Side-chain edits in a minibinder designed against Wnt

The site on this Wnt protein, from winged insects (Pterygota), posed a problem of mixed chemistry. A binder had to cover exposed aromatic and cysteine-rich strands with nonpolar surface while also finding partners for nearby charged side chains and backbone groups. The starting design was an 80-residue minibinder with three helices. All structures were predicted, and every binding outcome below was computed from those models rather than measured.

Target sequence: MKRLRCDLYATCFMSNSVDDWVSGSAVTICNSLPGLVREQRELCHRNPDVTVAAIKGLQLAFSECQHQFTWHRWNCSSLTPTSRTQQSSVLLQRGYRETAFAFAISAAGVAHNVARACSMGRLLSCSCDPLSYTDNTPTNARDVQWKWGGCSHNLEYGMEFSRQFLDTQEKAGDIQSTVNLHNNQAGRLALANNMQMRCKCHGMSGSCELKTCWKIVPDFRVIGKTLKDRFRNAVMVTQSNLGSVIPSTRIRGSRRKQKQKKHRGGGRKRKIRDLPKQLYYYQKSPNFCERDPMIDVAGTAGRKCNKTSIGGDGCASLCCGRGYNVVRQRRTERCRCKFHWCCHVQCQNCTVEEWITVCK

Starting binder sequence: GSKILTEEEFKEKLKDLQERFDNLVDFVEEQQQLPEYIREAVKDALDEMYDELKELAKQFGGDEDLQELMANVKEYKKQL

The predicted pose of the binder on its target:
């Protein structure tokens, strides 16, 4: 009997019982995946289960992109796993600030979901991070075997697979490939620097003084928010200064490090250390106002806007001066959600009628 | 009347509460993201369980396993 397993934001997949895990030849699995290029297909043939997890990571990333950019003119339209693996969207072939975000969040999504999938025991090539349980509570970590304890997510494996899957496309050595590689890695650093700690209390103390802790990937919303902040602070680069701003050149001889030499004035050193985490772009973005299929711009007609806001989500800005219509919307939302102690959440549907403003 | 539990009845109830907590944790940890409506439903369930544990603590507050479960329910909710 097949069991349907779903992530809340990801595609469902069918699995049999523990002994009847859904199987297929590497060729069948890899041919069913969206738009793999040759190197990705070869990687898939060696690691079909991990590649499926990577594609689900891309789906997660672009769902989060849509959430983070709900109130922006560009709202992650045209981004799909296929458009990312093939780099077939015009936006992905340009150097916009939005392009930088798309590369970073997709690289983070692959690393995130592969790292998590390793800990779930569903992949052949990886498992929990073997080094994690030696870090925090040496006696308790080694002595305790619990259902849900002690399985750190395998960040290193997820980061490496993300690099193999996405970075092999960037070979030209030009500004485009160099910036894309940087932004991919900035995305992975947003994951690596936001790993969270899960802890389990032990012993007689009600205060949780004795505990076993392990590292997990954060809720992906944390990564989305982190990269959105980097998007707002992204740095424009040019061909002439490219070598001086990419992280590998910072280690060898930043003049600020040589001039500063001591622990005084940490502000500039913090900025230098933040450069590997920043997003870079090299072209000004279009205004995204009008639909233009030639450059994959969806435009802002029909977008919900906030008539009382003077900010970017405000109708004046989001609608690009075209004005808005007031419409009555009837929608359903989940309500009265309860967790049932046999492992599911059940909600009712509530109807809400409201007046909204939408861009002309 | 108040209901006084035997030690055996207490241990059985505590074992059931432990199993329910473990199952809730497994459910949460299987999610890539936790939507706000799921997060709130889980937090509410943890609050209900904590209240049940507090009622047991009126009779059995010295029990080590009870205190450990109470600490874990509280700590896990903080981590969500």
């Amino acid at each position: 009997m097949k069991r349907l397993r779903c992530d809340l934001y990801a595609t469902c997949f069918m699995s049999n019982s523990v002994d009847d895990w859904v199987s297929g030849s590497a060729v069948t699995i890899c041919n069913s995946l969206p738009g793999l290029v040759r190197e990705q297909r070869e990687l898939c043939h060696r690691n079909p289960d991990v590649t499926v997890a990577a594609i689900k990571g891309l789906q997660l990333a672009f769902s989060e992109c849509q959430h983070q950019f709900t109130w922006h003119r560009w709202n992650c339209s045209s981004l799909t796993p296929t458009s990312r693996t093939q780099q077939s969207s015009v936006l992905l072939q340009r150097g916009y600030r939005e392009t930088a975000f798309a590369f970073a969040i997709s690289a983070a999504g692959v690393a995130h979901n592969v790292a998590r999938a390793c800990s779930m025991g569903r992949l052949l090539s990886c498992s929990c991070d073997p080094l994690s349980y030696t870090d925090n509570t040496p006696t308790n970590a080694r002595d305790v075997q619990w259902k849900w304890g002690g399985c750190s997510h395998n960040l290193e494996y997820g980061m490496e697979f993300s690099r193999q899957f996405l970075d092999t496309q960037e070979k030209a050595g030009d500004i485009q490939s160099t910036v894309n590689l940087h932004n991919n890695q900035a995305g992975r650093l947003a994951l690596a620097n936001n790993m969270q700690m899960r802890c389990k209390c032990h012993g007689m103390s009600g205060s949780c003084e004795l505990k076993t802790c392990w590292k997990i990937v954060p809720d992906f919303r944390v990564i989305g928010k982190t990269l959105k902040d980097r998007f707002r602070n992204a740095v424009m680069v040019t061909q002439s200064n490219l070598g001086s701003v990419i992280p590998s050149t910072r280690i060898r001889g930043s003049r600020r490090k040589q001039k500063q030499k001591k622990h005084r004035g940490g502000g500039r050193k913090r900025k230098i250390r933040d450069l590997p985490k920043q997003l870079y772009y090299y072209q000004k973005s279009p205004n995204f106002c009008e639909r233009d299929p030639m450059i994959d711009v969806a435009g802002t007609a029909g977008r919900k806007c906030n008539k009382t806001s003077i900010g970017g989500d405000g109708c004046a800005s989001l609608c690009c001066g075209r004005g808005y219509n007031v419409v009555r919307q009837r929608r359903t939302e989940r309500c009265r959600c309860k967790f049932h102690w046999c492992c599911h959440v059940q909600c009712q549907n509530c109807t809400v009628e409201e007046w909204i403003t939408v861009c002309k | 009347g108040s209901k006084i539990l035997t030690e055996e009845e207490f241990k059985e109830k505590l074992k059931d509460l432990q199993e329910r907590f473990d199952n809730l944790v497994d459910f949460v940890e299987e999610q890539q993201q936790l939507p706000e409506y799921i997060r709130e439903a889980v937090k509410d369930a943890l609050d209900e369980m904590y209240d049940e544990l507090k009622e047991l603590a009126k009779q059995f507050g010295g029990d080590e396993d009870l205190q450990e479960l109470m600490a874990n329910v509280k700590e896990y909710k903080k981590q969500l």

Mutant 1. The edits were R20K+Q32G. Binder R20, in helix 1, had rested against target W341. Binder Q32, in the loop between helices 1 and 2, had touched target L60, N113 and R116 and hydrogen-bonded to N113. The pair was expected to enhance affinity, and both edits were carried forward. K20 still lay against W341, while G32 gave up the glutamine's contacts and formed a backbone-to-backbone hydrogen bond with target F220. Elsewhere, binder E75 gained a salt bridge with target K211, and binder N23 and E68 lost contact with target C343 and H202, respectively. Glycine's small size and flexibility may have let the loop approach F220, although neither edit was tested alone.

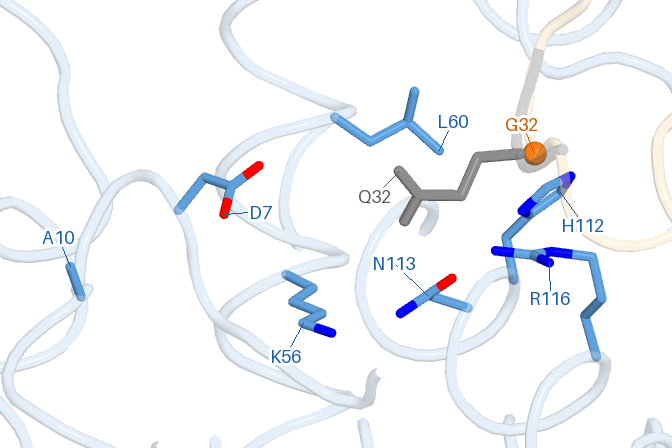
Binder edit Q32G near target L60, N113 and R116, with the old side chain gray, the new one orange and target residues blue, as in all close-ups. Dashes in these pictures mark polar contacts in a single prediction; the text counts only contacts that most of the models share.

Mutant 2. In E30R+R39K, both edits replaced salt-bridging residues. Binder E30, at the end of helix 1, had paired with target R122, touched M120 and made a backbone hydrogen bond to R116. Binder R39, in helix 2, had paired with target D219. The combination was predicted to be harmless but no improvement, and it was not kept. R30 preserved the backbone bond and the M120 contact but brought positive charge near target R5 and R122, and K39 found no stable partner. Either the salt bridges mattered little, or new contacts, including those of binder Q31 and P35 with target L8, offset their loss.

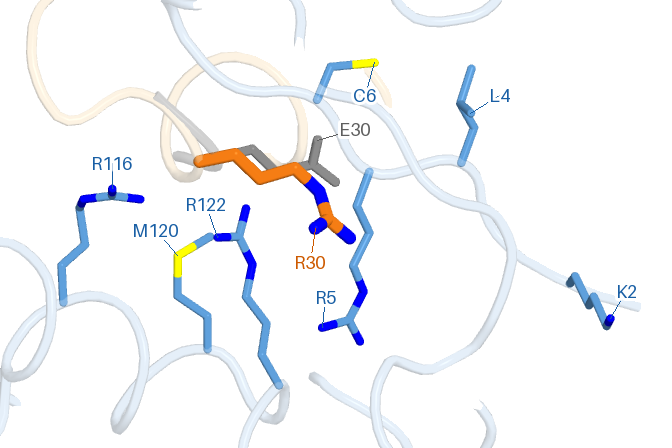
Binder edit E30R near target R5, R116, M120 and R122.

Mutant 3. L24V shortened a helix 1 residue that had been nestled against target F339 and W341. Affinity was expected to stay about level with the best design so far, so leucine remained. Valine reached the same aromatic rings, and binder N23 gained a hydrogen bond to the W341 backbone. The smaller hydrophobic side chain apparently covered this patch well enough.

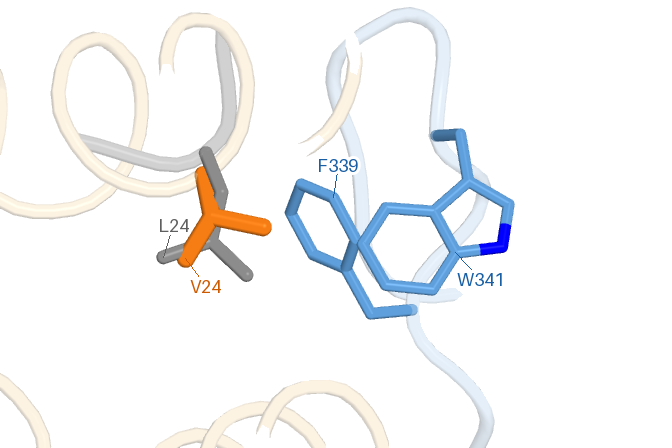
Binder edit L24V beside target F339 and W341.

Mutant 4. Binder I38, in helix 2, had leaned on target V345 before the edit I38T. The substitution was predicted to be harmless, without a gain, and was set aside. Threonine maintained the contact, and neighboring binder Y37 also reached V345. Threonine is branched like isoleucine and retains a methyl group, which may have sufficed here.

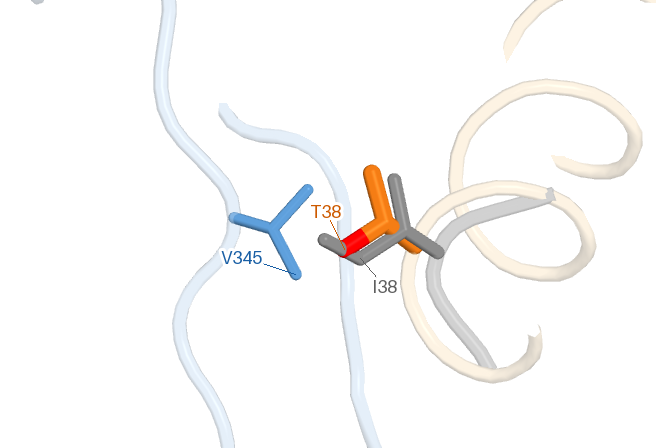
Binder edit I38T beside target V345.

Mutant 5. F21I+E30R made two changes in helix 1. Binder F21 had only grazed target W341, whereas E30 had engaged target R116, M120 and R122. No appreciable change in affinity was expected, and neither edit was adopted. I21 stayed at the fringe of W341, and R30 again held the backbone bond to R116 while sitting near the like-charged R122. A backbone bond can survive a change of side chain, which might explain the tolerance of reversed charge.

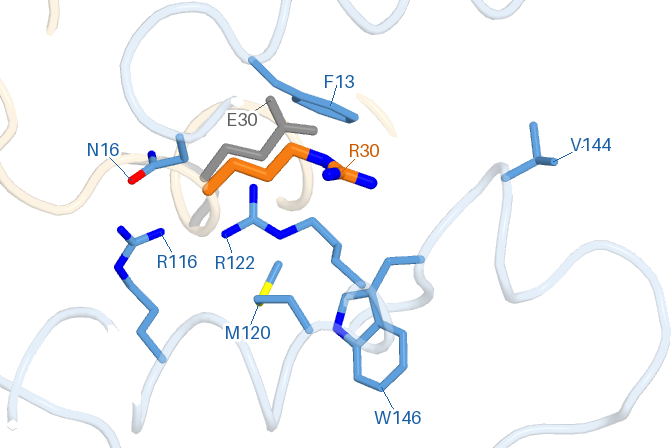
Binder edit E30R with target R116, M120 and R122 among the surrounding residues.

Mutant 6. R39E reversed the charge of the binder residue that had formed a salt bridge with target D219. This edit was predicted to be harmless, and the best design so far stood. Glutamate made no lasting contact with the target. Together with the lysine in mutant 2, this suggested that the bridge was dispensable, perhaps because water competes well for exposed charges.

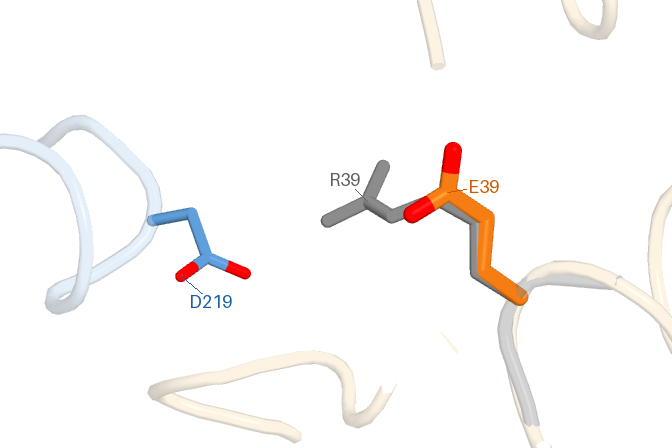
Binder edit R39E near target D219.

Mutant 7. E30Y put an aromatic ring in place of the binder glutamate that had paired with target R122, touched M120 and bonded through its backbone to R116. Expected affinity was essentially unchanged, and the edit was dropped. Tyrosine lay along R122 and kept the bond to R116. Acidic, basic and aromatic residues had now all preserved that bond, so the backbone probably mattered more here than the side chain.

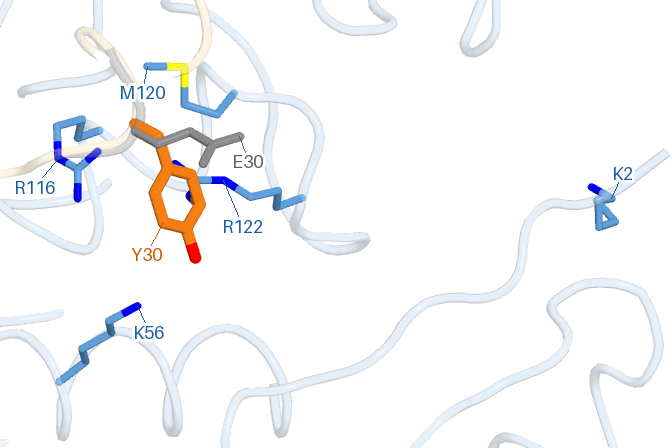
Binder edit E30Y near target R116, M120 and R122.

Mutant 8. Q33V+N72M replaced two amides with nonpolar side chains. Binder Q33, in the loop, had touched target L60 and D219 and hydrogen-bonded to target E64. Binder N72, in helix 3, had contacted target C201 and hydrogen-bonded to its backbone. Together the edits were predicted to be neutral, and they were not retained. V33 touched only L60, and M72 just brushed target C199 and C201. New salt bridges, from binder D26 to target K200 and from binder E36 to target R221, may have compensated for the lost hydrogen bonds, but the effects of the two edits could not be separated.

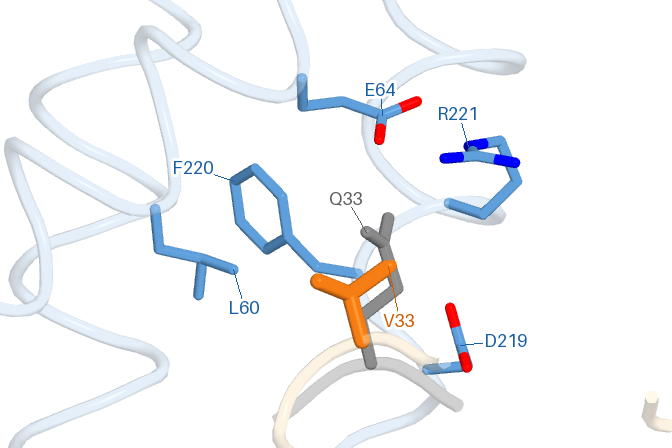
Binder edit Q33V near target L60, E64, D219, F220 and R221.

Mutant 9. Q33H was a single edit to the same loop glutamine, with its contacts to target L60, E64 and D219. It was predicted to be helpful and joined R20K+Q32G in the best design so far. Histidine left L60 and E64 and settled against target D219 and R221, hydrogen-bonding to both. Its flat ring can donate and accept hydrogen bonds, which plausibly suited this adjacent acid and base better than glutamine or valine had. Binder N23 also regained target C343. The salt bridge from binder E75 to target K211 disappeared, as it had in several neutral mutants, so it was probably minor.

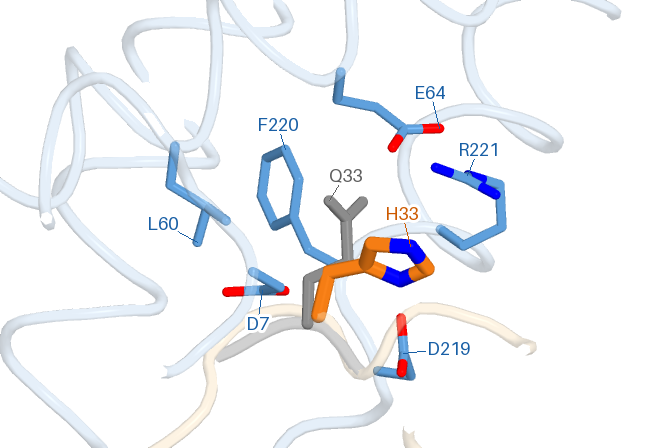
Binder edit Q33H near target L60, E64, D219, F220 and R221.

Mutant 10. G32D restored a side chain to the loop position whose backbone had been bonded to that of target F220. The edit was expected to reduce affinity, and glycine was kept. Aspartate preserved the backbone bond, touched target L60 and formed a salt bridge with R116, while binder N23 lost target C343. These contacts did not readily explain the decline. A side chain here may have strained the loop or been costly to strip of water, an interpretation also consistent with the earlier result for replacing glutamine.

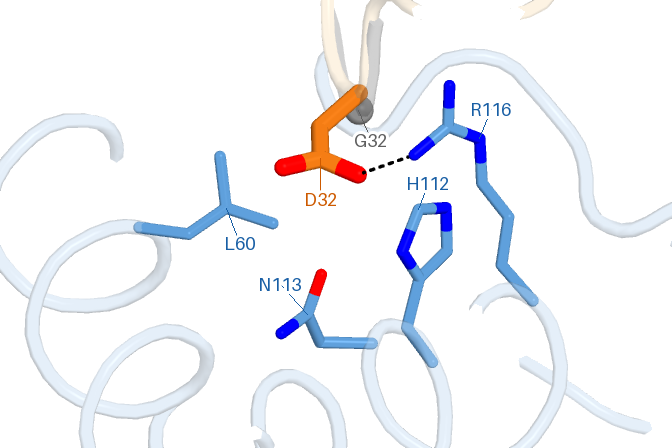
Binder edit G32D near target L60, H112, N113 and R116.

Mutant 11. Binder E64, in helix 3, had rested against target M204 and was changed by E64P. Proline was predicted to be harmless, though it offered no advantage and was not carried forward. It kept the M204 contact, which therefore seemed not to need a charge. Proline often disrupts helices, but it may have been accommodated this early in helix 3.

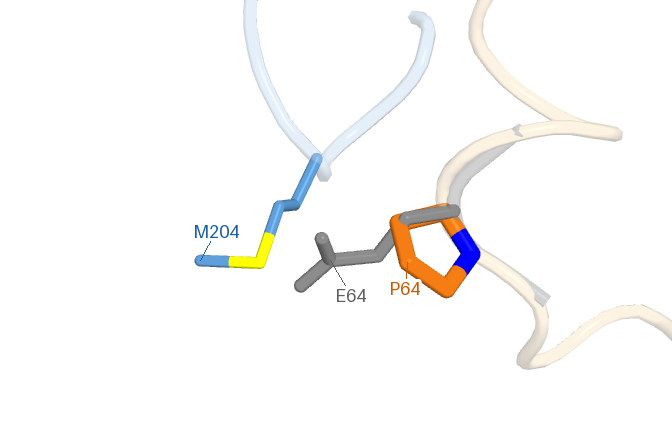
Binder edit E64P beside target M204.

Mutant 12. I38A removed most of the binder side chain that had contacted target V345. The prediction was for similar affinity, and isoleucine stayed. Alanine scarcely reached V345, but binder Y37 made contact with it, as in mutant 4. The tyrosine may have covered for the missing bulk whenever position 38 became smaller.

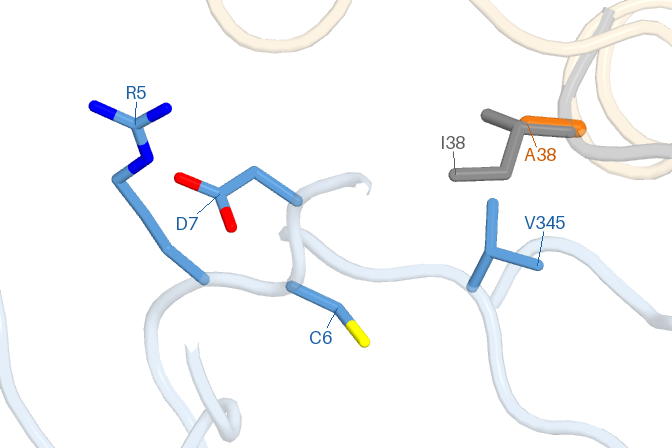
Binder edit I38A with target V345, R5, C6 and D7.

Mutant 13. K11R+F27Y altered two residues in helix 1. Binder K11 had made no persistent target contact, and F27 had sat against target F339 and V345. The pair was expected neither to enhance nor to reduce affinity, and it was discarded. R11 remained uninvolved, while Y27 kept the phenylalanine's partners and also reached target C343 and H344. Binder N23 lost C343, so the contacts may have been redistributed more than strengthened.

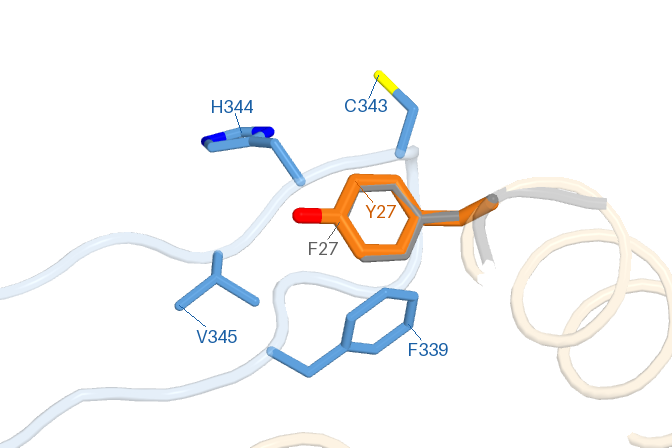
Binder edit F27Y beside target F339, C343, H344 and V345.

Mutant 14. F27Y+I38A changed two binder residues that had shared target V345, with F27 also touching F339. This combination was predicted to be harmless, leaving the best design so far in place. Y27 contacted target F339, H344 and V345, and both A38 and binder Y37 touched V345. Binder N23 exchanged its C343 contact for a hydrogen bond to the target W341 backbone. The aromatic residues probably kept V345 adequately covered.

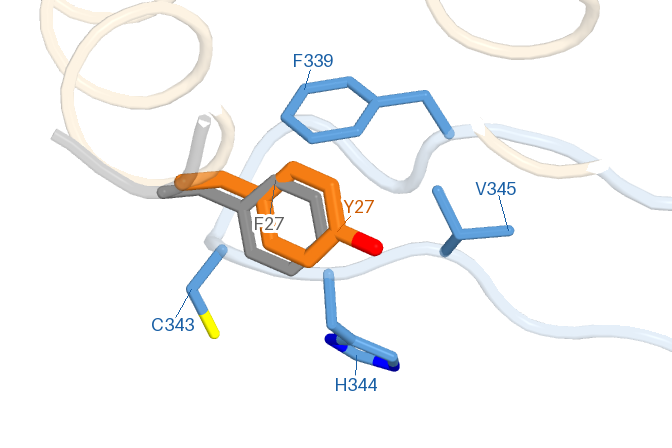
Binder edit F27Y, made together with I38A, beside target F339, C343, H344 and V345.

Mutant 15. F27Y alone added a hydroxyl to the binder ring lying against target F339 and V345. Affinity was expected to be about the same, and phenylalanine was retained. Tyrosine extended to target C343 and H344, and binder Q67 picked up target M204. No hydrogen bond from the hydroxyl to the target appeared, suggesting that the ring common to both residues did the useful work.

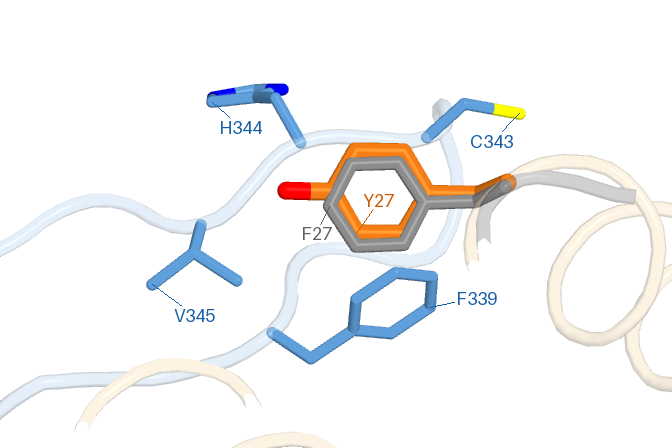
Binder edit F27Y, made alone, beside target F339, C343, H344 and V345.

The best design overall was mutant 9, which carried R20K+Q32G+Q33H. It had a confidently modelled interface and was expected to bind more tightly than the starting design.

Final binder sequence: GSKILTEEEFKEKLKDLQEKFDNLVDFVEEQGHLPEYIREAVKDALDEMYDELKELAKQFGGDEDLQELMANVKEYKKQL

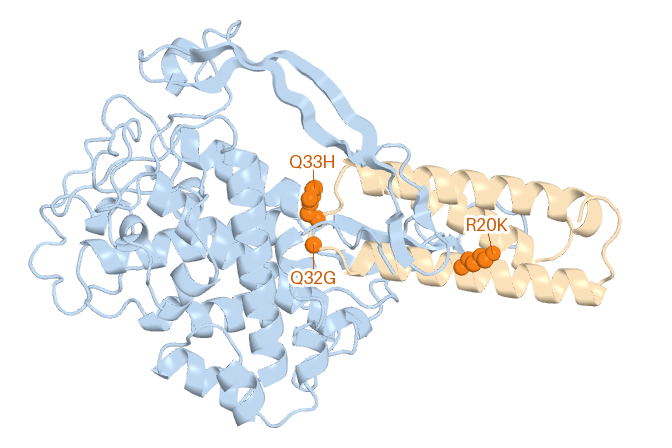
The whole final complex, with the target pale blue, the binder pale orange and side chains that differ from the start shown as orange spheres.

For this target, the predictions favored a binder loop fitted closely to target D219, F220 and R221. Glycine at binder position 32 bonded to the F220 backbone, histidine at 33 engaged D219 and R221, and the backbone of L34 bonded to D219. The edit to avoid was aspartate at 32, despite its added salt bridge.

The models also placed binder L24, F27, Y37, I38, A41, A45 and M49 over the largely nonpolar surface around target C337, F339, W341 and V345. Either phenylalanine or tyrosine served at 27, valine sufficed at 24, and threonine or alanine was tolerated at 38. Helix 3 followed target R198 to C208, with binder N72 and Q79 hydrogen-bonding to the target backbone, although that region was little tested. Charge at binder positions 30, 39 and 64 appeared optional. Overall, the predictions favored a well-fitted loop and continued cover of the aromatic patch over the mere addition of salt bridges or contacts.